# A Nanobody Against a YHS Domain Protein: What Does Each Edit Do?

Target, YHS domain protein from Pseudomonadota: MARRFFISLLLFLFTGQNYAGGYFNSNARGVAIGGYDPVVYFVLKMAAQGTDAHQTDWQGVTWYFSNEKHKNMFVSDPEGFAPKFGGWCAMAMTGGQVAEVDFDNGWTVDATGLYFNINKDVRLRWLRGYNRNVRKGNESWPDTRRAIEQGSATIHRRTQMPDYYND
Starting nanobody, numbered sequentially along the chain: QVQLVESGGGLVQAGGSLRLSCAASGSIFENALMGWYRQAPGKQRELVAAIFTGRYTEYADSVKGRFTLSRDNAKNTVYLQMNSLKPEDTAVYYCNVHNYESYWGQGTQVTVSS

The two are predicted to dock like this:
């Protein structure tokens, strides 16, 4: 009888609340990329919110989708559909900096992945140097990801950002 | 600006085959997303087949095992091989190419008679 209590206690220590290993741009509830559907950018070439009716957990965060088809696509290739640089600003990542993004107007998608930038103007600047900026972002990402995971990265806020980060 | 030339549509008996092609003119980035969508009368445009994430190809459930998407990068052309065609495949088929902006073909009619 006494040993059952120790097993139950140990299992409880590993339930929920572990966002320390998460490097994804997520809100206080652990929902990735403001609840935007990561697949809809690829399929429909537009931004759209997902819903909690269509969701999956992956890499320590919850992902929302517009429908079950998009959820199933994500589950088939989550690394391909998840945003590059954890869903943080791609331009800021060229210098190893972490910044919030505009999910509606700051997105870019191609065969290499989904990228976000802090706003539409930064997106246009990032696109003018696309090959260099993707390369520099990739070079900075491993160390920056570790800093995010360790809680030592400073997150730069975007001006006039919707309040979904504090949700 | 990118222009798309779609071809290969037409009328075919059920069980037959068609091959659609979409040639992109002008400069196309090697990382462009390319695929096919269709719209039947009274229905919304739906994904038929596309290459996403570089290596991931998605097919609509209704066409899996019958349709095959392929790409010829040297010709900036994407193909849709459509086998075992059914009347339910009757639609206007649209080519999509996306390289920071989305470009759509004019559409090619596919009609499958029973």
């Amino acid at each position: 009888m006494a040993r059952r209590f120790f097993i139950s206690l140990l299992l409880f220590l590993f339930t929920g609340q572990n966002y320390a290993g998460g490097y994804f741009n997520s809100n206080a509830r652990g929902v990735a990329i403001g609840g935007y559907d990561p697949v809809v950018y690829f399929v429909l070439k537009m931004a759209a919110q997902g819903t909690d009716a269509h969701q999956t957990d992956w890499q320590g965060v919850t992902w929302y989708f517009s429908n079950e088809k998009h959820k199933n696509m994500f589950v088939s290739d989550p690394e391909g559909f998840a945003p590059k640089f954890g869903g943080w600003c791609a331009m800021a990542m060229t210098g190893g900096q972490v910044a919030e993004v505009d999910f509606d107007n700051g997105w870019t998608v191609d065969a290499t992945g989904l990228y976000f930038n802090i706003n539409k103007d930064v997106r246009l600047r990032w696109l003018r140097g696309y090959n260099r900026n993707v390369r520099k972002g990739n070079e900075s990402w491993p160390d920056t990801r570790r800093a995010i995971e360790q809680g030592s990265a400073t997150i730069h806020r975007r001006t006039q950002m919707p309040d979904y980060y504090n949700d | 600006q990118v222009q798309l030339v779609e071809s290969g549509g037409g009328l075919v008996q059920a069980g037959g085959s068609l091959r659609l092609s979409c040639a992109a003119s002008g400069s196309i980035f090697e990382n462009a997303l390319m695929g096919w969508y269709r719209q039947a009368p009274g229905k919304q445009r739906e994904l038929v087949a596309a290459i996403f994430t570089g290596r991931y190809t998605e097919y609509a459930d209704s066409v899996k095992g019958r349709f095959t998407l392929s790409r010829d990068n040297a010709k900036n052309t994407v193909y849709l091989q459509m086998n075992s065609l059914k009347p339910e495949d009757t639609a206007v088929y649209y080519c999509n190419v996306h390289n920071y902006e989305s470009y759509w073909g004019q559409g090619t009619q596919v009609t499958v008679s029973s």

The structures below are computed models, and every verdict on binding comes from a predicted interface score, not from a measurement.

## 1. Glycine 54 and serine 102

Q: The first mutant carries two edits to the starting nanobody: glycine 54 to serine in CDR2, and serine 102 to glutamine in CDR3. How does it compare with the incumbent?

A: The pair is predicted to be tolerated, coming out level, so the incumbent stays. Gly54 shares a backbone-to-backbone hydrogen bond with the target's Ala111, and Ser54 keeps only a faint contact there. Ser102 rests against the target's Lys45, which Gln102 hardly reaches. The nanobody's Tyr37 and Asp61 also lose polar links to the target's Val43 and Lys69, while its Arg55 gains contact with the target's Asp77. These losses would suggest a weaker design, so the contacts don't explain the tie.

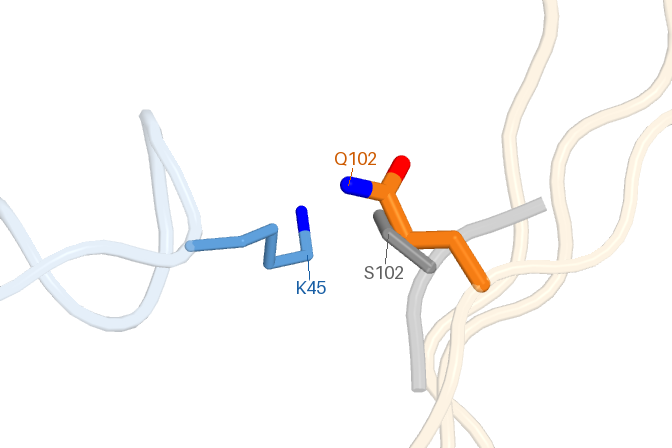
Close-up of serine 102 to glutamine, with the old side chain in gray, the new one in orange and the target's Lys45 in blue. In every panel, a dashed line is a polar contact in that particular model; the text counts only contacts that most of the models share.

## 2. Serine 102 to tyrosine

Q: Now serine 102 in CDR3 becomes tyrosine, alone. What does a large aromatic ring do here?

A: It is predicted to be strongly damaging, and the edit is dropped. In the incumbent, the small Ser102 sits against the target's Lys45. With Tyr102 the model no longer settles on a trustworthy placement, so there are no new contacts to read. One inference is that the ring is too bulky for a spot that a small side chain fills.

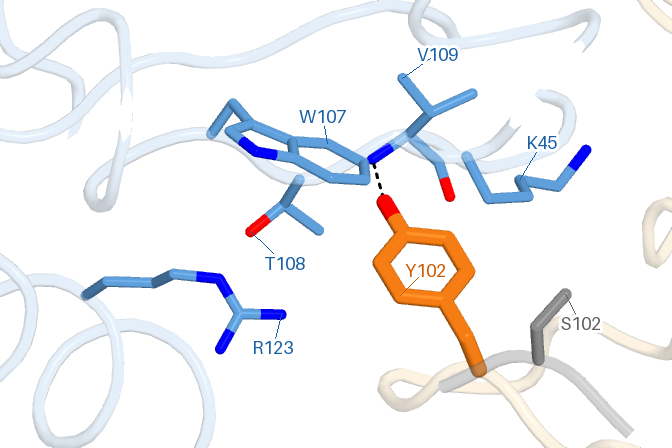
Close-up of serine 102 to tyrosine, with the target's Lys45, Trp107, Thr108, Val109 and Arg123.

## 3. Serine 102 to leucine

Q: The same serine 102 is changed to leucine, which is greasy but not aromatic. Where does this mutant land?

A: Far behind the incumbent in the prediction, so serine 102 remains. Once more the modelled complex is too uncertain to show what replaces the contact with the target's Lys45. Leucine offers a charged lysine nothing polar, which may be part of the problem. Gln102, the polar replacement, was tolerated, though it was tried alongside a second edit.

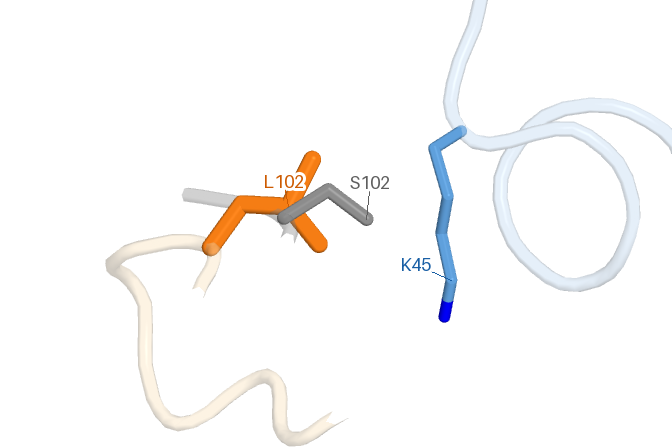
Close-up of serine 102 to leucine, with the target's Lys45.

## 4. Phenylalanine 52 and tyrosine 56

Q: Two CDR2 aromatics change together: phenylalanine 52 to tryptophan, and tyrosine 56 to arginine. What is the verdict?

A: Predicted affinity is about the same, and the incumbent is kept. Phe52 lies among the target's Phe42, Val43, Met73 and Phe81; Trp52 holds all of these but Val43. Tyr56 touches the target's Ser76 and Phe81, whereas Arg56 moves to Asp77. Nearby, the nanobody's Thr53 loses its hydrogen bond to Asp77 and its contact with Phe81. A plausible reading is that tryptophan, also large and aromatic, still suits the greasy patch, but the pair can't be separated.

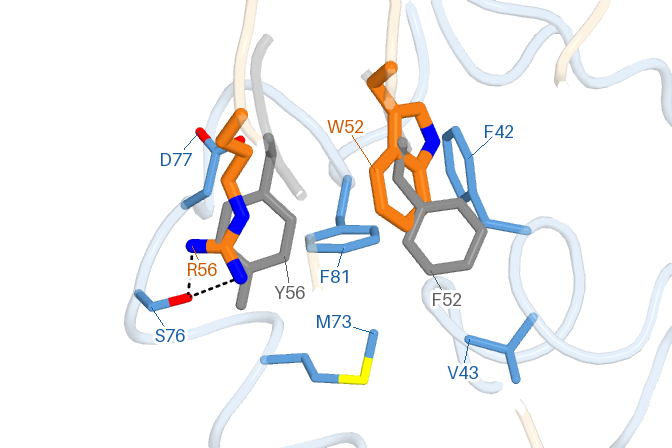
Close-up of phenylalanine 52 to tryptophan and tyrosine 56 to arginine, with the target's Phe42, Val43, Met73, Ser76, Asp77 and Phe81.

## 5. Tyrosine 56 and asparagine 96

Q: This mutant puts a negative charge in CDR2, tyrosine 56 to glutamate, and a positive one in CDR3, asparagine 96 to arginine. Does the complex accept them?

A: The double edit is predicted to destabilize the complex severely, and neither change is carried forward. Tyr56 had touched the target's Ser76 and Phe81, and Asn96 had made a hydrogen bond to the target's Lys45. No reliable arrangement emerges for the replacements. Arg96 would bring positive charge towards a lysine, a likely source of repulsion, but the share of blame between the two edits is unknown.

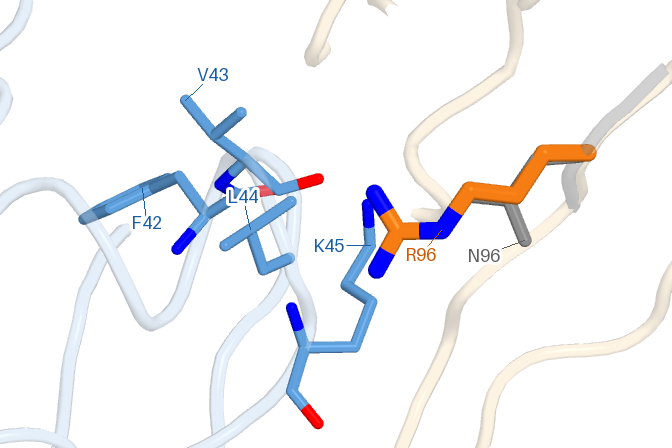
Close-up of asparagine 96 to arginine, the mutant laid onto the earlier design's pose, with the target's Phe42, Val43, Leu44 and Lys45.

## 6. Threonine 53 and serine 102

Q: Threonine 53 in CDR2 becomes methionine while serine 102 in CDR3 becomes glutamate. How does the mutant fare?

A: It falls far behind in the prediction, leaving the incumbent in place. Thr53 both touches the target's Phe42, Gly80 and Phe81 and hydrogen-bonds to its Asp77; Ser102 contacts Lys45. The mutant's own contacts can't be read with confidence. Methionine can't replace the hydrogen bond of the threonine side chain, which may contribute. Glu102 could in principle attract Lys45, yet any such benefit doesn't rescue the pair.

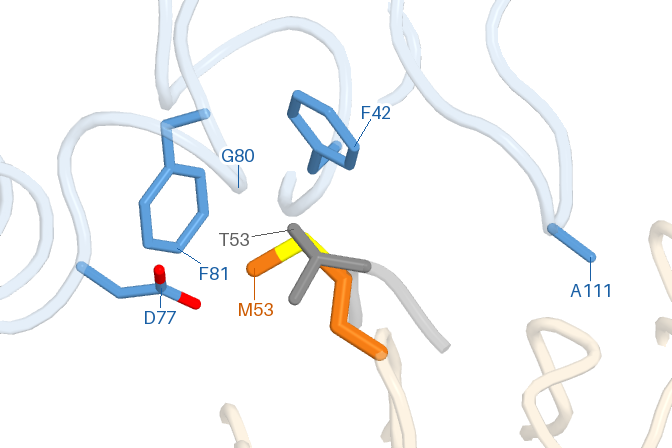
Close-up of threonine 53 to methionine, with the target's Phe42, Asp77, Gly80, Phe81 and Ala111.

## 7. Asparagine 31 to glycine

Q: In CDR1, asparagine 31 is trimmed to glycine, leaving no side chain. What follows?

A: The edit is predicted to be strongly damaging and isn't kept. Asn31 touches the target's Asp110 and Thr112 and shares a backbone-to-backbone hydrogen bond with Ala111. Gly31 retains that bond but loses both side-chain contacts, and the nanobody's Ser102 also comes away from the target's Lys45. The lost contacts fit the direction of the result, though they look modest for so large a drop.

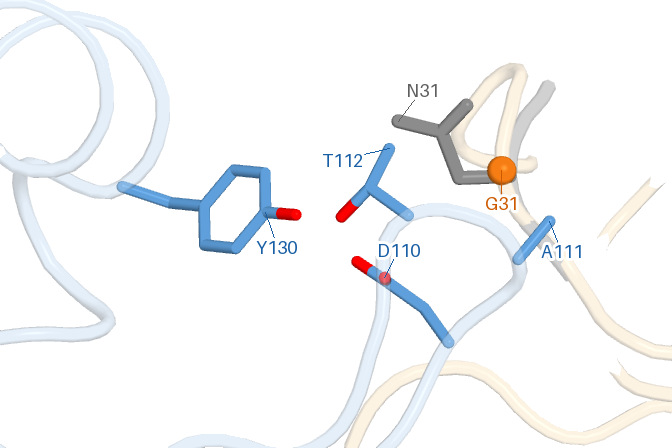
Close-up of asparagine 31 to glycine, with the target's Asp110, Ala111, Thr112 and Tyr130.

## 8. Phenylalanine 52 and threonine 53

Q: Two neighbours in CDR2 change: phenylalanine 52 to serine, and threonine 53 to aspartate. What does the prediction say?

A: Predicted affinity is much lower, and the incumbent survives. Phe52 had filled a greasy patch made by the target's Phe42, Val43, Met73 and Phe81, and Thr53 had hydrogen-bonded to Asp77. The mutant yields no dependable pose. Small, polar Ser52 can't fill such a patch, and Asp53 would set one negative charge near another; either could account for the fall.

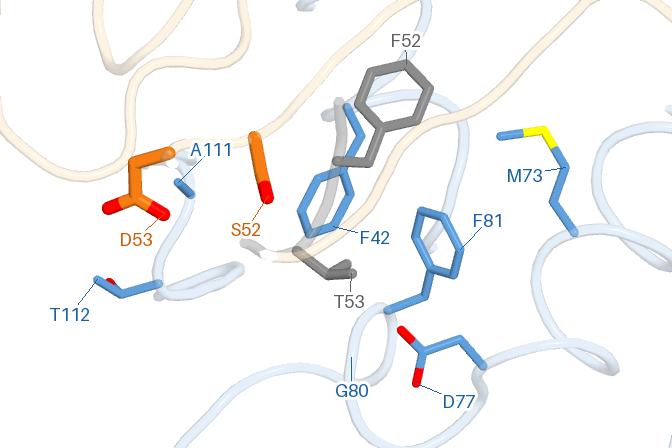
Close-up of phenylalanine 52 to serine and threonine 53 to aspartate, the mutant laid onto the earlier design's pose, with the target's Phe42, Met73, Asp77, Gly80, Phe81, Ala111 and Thr112.

## 9. Glycine 54 to leucine

Q: Glycine 54, in CDR2, gains a full aliphatic side chain as leucine. Is that an asset or a burden?

A: The edit is predicted to be advantageous, and the mutant becomes the new incumbent. Leu54 keeps the backbone-to-backbone hydrogen bond with the target's Ala111 and adds side-chain contact with the same residue. Elsewhere, the nanobody's Leu33 reaches the target's Phe42 and its Arg55 forms a salt bridge with Asp77, while Ser102 loses touch with Lys45. The gain probably reflects added greasy contact without loss of the backbone link.

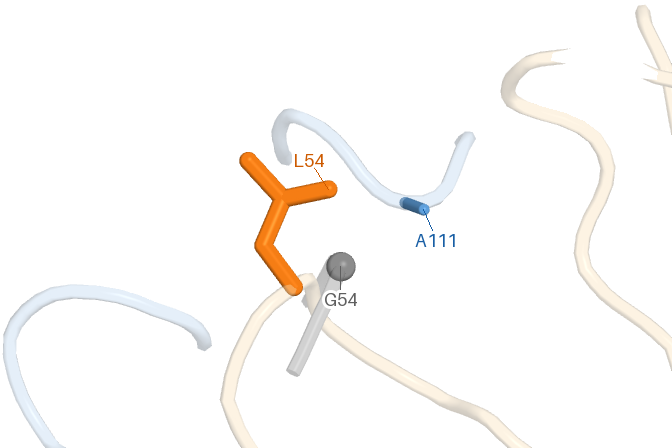
Close-up of glycine 54 to leucine, with the target's Ala111.

## 10. Leucine 33 to isoleucine

Q: With leucine 54 in place, leucine 33 in CDR1 becomes isoleucine, a side chain of equal size but different shape. Does it matter?

A: Yes: the mutant comes out ahead in the prediction and takes over as the incumbent. Leu33 touches the target's Phe42, Lys45, Val109, Asp110 and Ala111, and Ile33 keeps all but Lys45. Other links disappear too, including a salt bridge from the nanobody's Arg55 to the target's Glu79 and a hydrogen bond from the backbone of its Tyr100 to Arg123. Counting contacts would not predict this improvement, and its cause stays open.

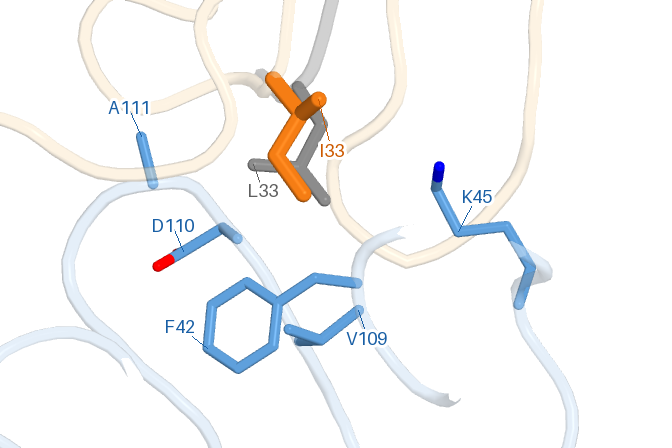
Close-up of leucine 33 to isoleucine, with the target's Phe42, Lys45, Val109, Asp110 and Ala111.

## 11. Threonine 53 to isoleucine

Q: Threonine 53 in CDR2 is now changed by itself, to isoleucine. What is gained or lost?

A: The edit is predicted to be strongly damaging, so threonine stays. Ile53 still touches the target's Phe42, Gly80 and Phe81, and meets Asp77 as well, but the hydrogen bond to Asp77 is gone. The nanobody's Leu54 also leaves the target's Thr112, while its Tyr37 gains a hydrogen bond to the backbone of Val43. Since the greasy contacts persist, the missing polar link to Asp77 is the likeliest culprit.

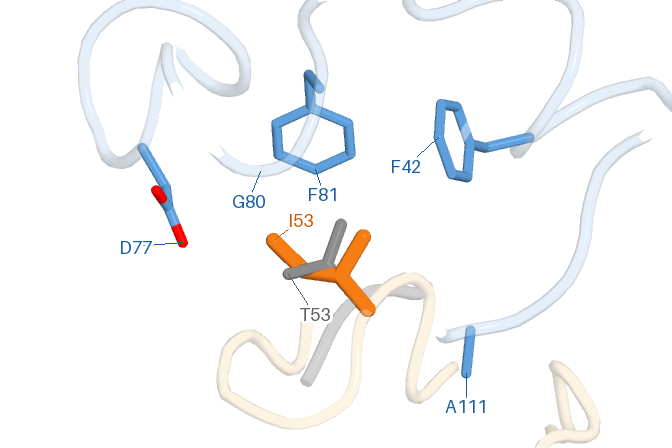
Close-up of threonine 53 to isoleucine, with the target's Phe42, Asp77, Gly80, Phe81 and Ala111.

## 12. Tyrosine 56 to leucine

Q: Tyrosine 56, in CDR2, becomes leucine with nothing else altered. How does the complex respond?

A: It is predicted to be greatly destabilized, and the edit is rejected. In the incumbent, Tyr56 contacts the target's Met73, Ser76, Asp77 and Phe81. Leu56 leaves all four and instead touches Leu124. The nanobody's Thr53 and Leu54 lose contacts with the target's Phe42 and Thr112. Leucine lacks tyrosine's ring and hydroxyl, which may leave this site poorly held.

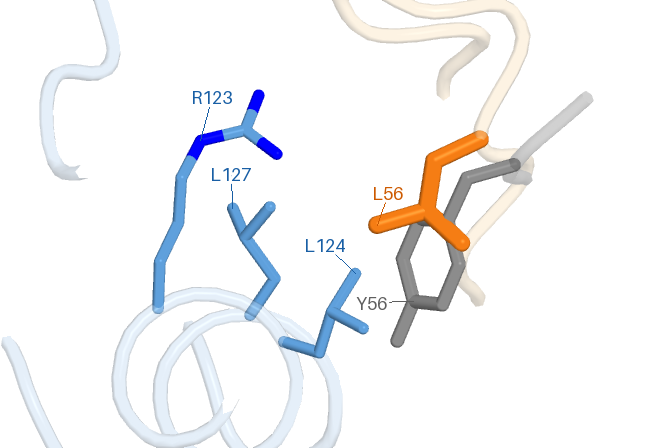
Close-up of tyrosine 56 to leucine, the old binder laid onto the new pose, with the target's Arg123, Leu124 and Leu127.

## 13. Leucine 54 and tyrosine 56

Q: Tyrosine 56 to leucine returns, this time joined by leucine 54 to glutamine. Both sit in CDR2. Where does the pair rank?

A: Level with the incumbent, which therefore stays. Gln54 keeps the backbone-to-backbone hydrogen bond with the target's Ala111 and the contact with Thr112. Leu56 now holds on to Met73 and Phe81. The nanobody's Tyr37 gains hydrogen bonds to the target's Lys45 and to the backbone of Val43, and its Arg55 touches Asp77. These gains may offset what tyrosine 56 supplied, so the cost of Leu56 seems to depend on its surroundings.

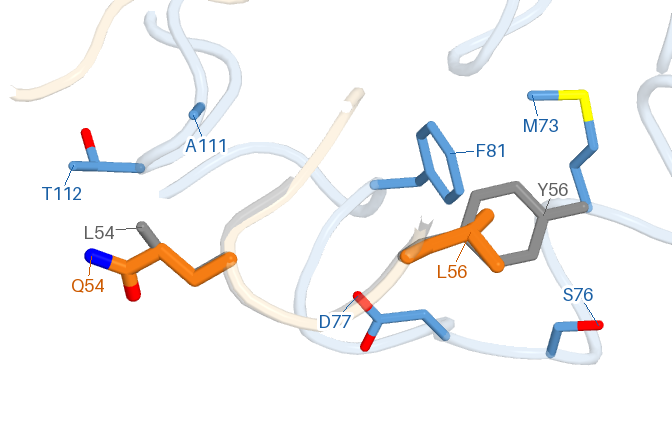
Close-up of tyrosine 56 to leucine and leucine 54 to glutamine, with the target's Met73, Ser76, Asp77, Phe81, Ala111 and Thr112.

## 14. Arginine 55 to proline

Q: Arginine 55, in CDR2, is replaced by proline. Does the interface notice?

A: Strongly: the mutant lies far behind in the prediction, and arginine is retained. Arg55 has only slight contact with the target's Asp77 and Glu79 in the incumbent, and the mutant gives no firm pose for comparison. Proline removes a positive charge facing two acids and also stiffens the loop's backbone. Either could matter, and the models don't say which.

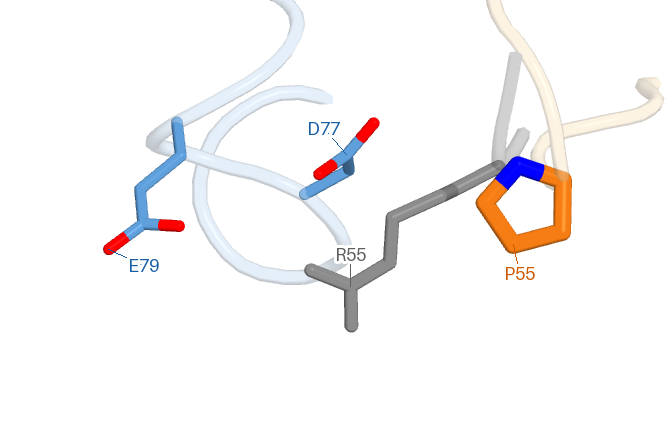
Close-up of arginine 55 to proline, the mutant laid onto the earlier design's pose, with the target's Asp77 and Glu79.

## 15. Alanine 32 and arginine 55

Q: Alanine 32 in CDR1 becomes phenylalanine, and arginine 55 in CDR2 becomes asparagine. What is the result?

A: Predicted affinity is far lower, and both edits are discarded. Ala32 just grazes the target's Ala111, and Arg55 lightly meets Asp77 and Glu79. Their replacements can't be placed confidently. Asparagine is polar but uncharged, so it gives up the attraction to the two acids; the bulk of Phe32 may hurt as well, and the two effects can't be told apart.

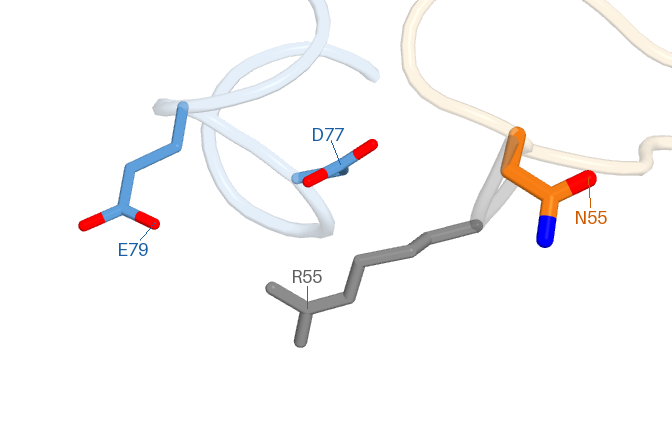
Close-up of arginine 55 to asparagine, the mutant laid onto the earlier design's pose, with the target's Asp77 and Glu79.

## 16. Asparagine 31 and glutamate 58

Q: Asparagine 31 to glycine is tried again in CDR1, now with glutamate 58 to aspartate in CDR2. How does this mutant compare?

A: It is predicted to stabilize the complex, and both edits enter the new incumbent. Gly31 keeps the backbone-to-backbone hydrogen bond with the target's Ala111 but gives up contact with Thr112. Asp58, a shorter acid, preserves the salt bridge with Lys69. The nanobody's His98 gains a hydrogen bond to the backbone of Val109, which may help. Glycine 31 alone was damaging in an earlier background, so the benefit can't be assigned to either edit.

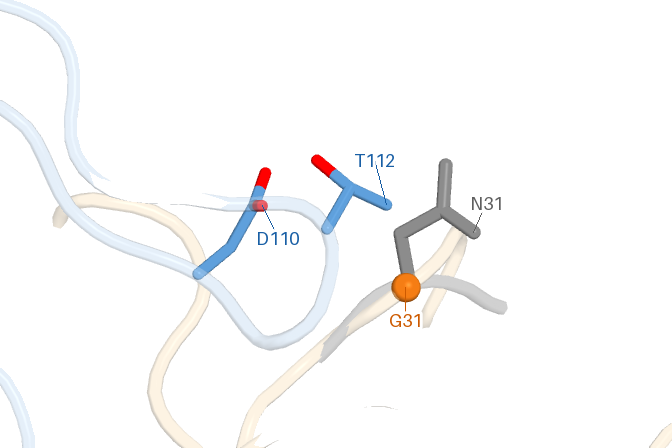
Close-up of asparagine 31 to glycine, with the target's Asp110 and Thr112.

## 17. Histidine 98 to tyrosine

Q: In CDR3, histidine 98 becomes tyrosine, one ring for another. Does the exchange change the ranking?

A: Hardly; it is predicted to be tolerated, and the incumbent keeps histidine. Tyr98 still touches the target's Lys45 and Val109 but loses the hydrogen bond to Val109's backbone. The nanobody's Tyr100 gains a hydrogen bond to Asp110, while its Ile33 drops its contact with Val109. Gains and losses may roughly cancel.

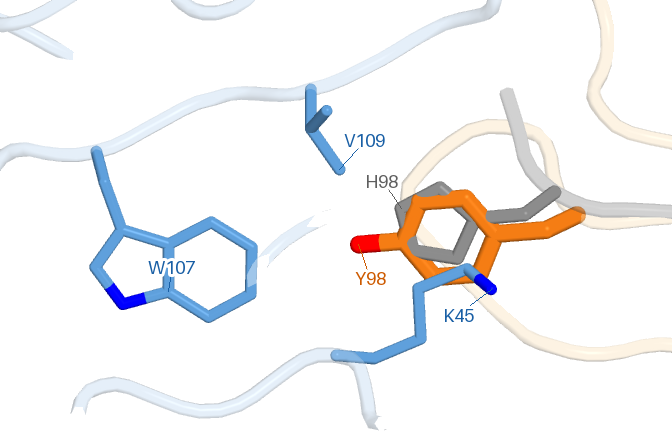
Close-up of histidine 98 to tyrosine, with the target's Lys45, Trp107 and Val109.

## The overall best and what this target wants

The overall best is the mutant with glycine 31, isoleucine 33, leucine 54 and aspartate 58, predicted to be far ahead of the starting nanobody: QVQLVESGGGLVQAGGSLRLSCAASGSIFEGAIMGWYRQAPGKQRELVAAIFTLRYTDYADSVKGRFTLSRDNAKNTVYLQMNSLKPEDTAVYYCNVHNYESYWGQGTQVTVSS

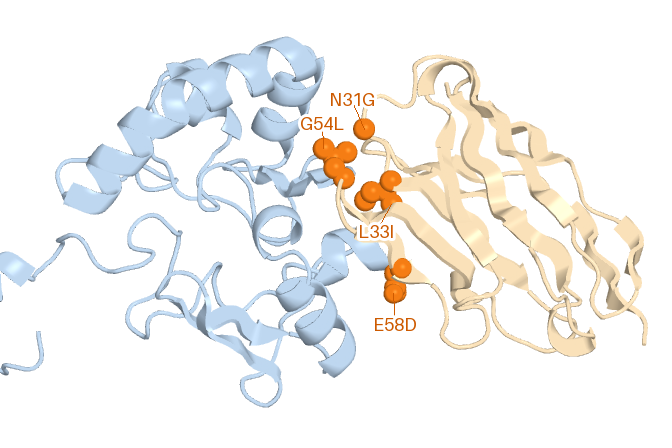
The whole final complex, with the target in pale blue, the binder in pale orange and the side chains that differ from the start as orange spheres.

The predictions favor a CDR2 that combines greasy and polar contacts. Position 52 appears to need a large aromatic for the target's Phe42, Met73 and Phe81: tryptophan was tolerated and serine failed, each in a pair. Position 53 favors threonine, which hydrogen-bonds to Asp77; isoleucine alone was damaging. Position 54 does best with leucine beside Ala111, while serine and glutamine only drew level, each with a partner edit. Position 55 favors arginine, whose charge suits Asp77, and proline there is one to avoid. Tyrosine is the safest choice at 56, since leucine alone was damaging, though paired edits softened such changes twice. An acid at 58 pairs with Lys69.

In CDR1, isoleucine is preferred over leucine at 33. Glycine at 31 keeps the backbone link to Ala111, but its value depends on context. In CDR3, histidine or tyrosine serves at 98 against Lys45 and Val109, and position 102 is best left small, since tyrosine and leucine were both damaging. Tyrosine 100, which touches Leu127 in the final model, was never varied. Adding positive charge near Lys45 or negative charge near Asp77 looks unwise, though both warnings rest on paired edits.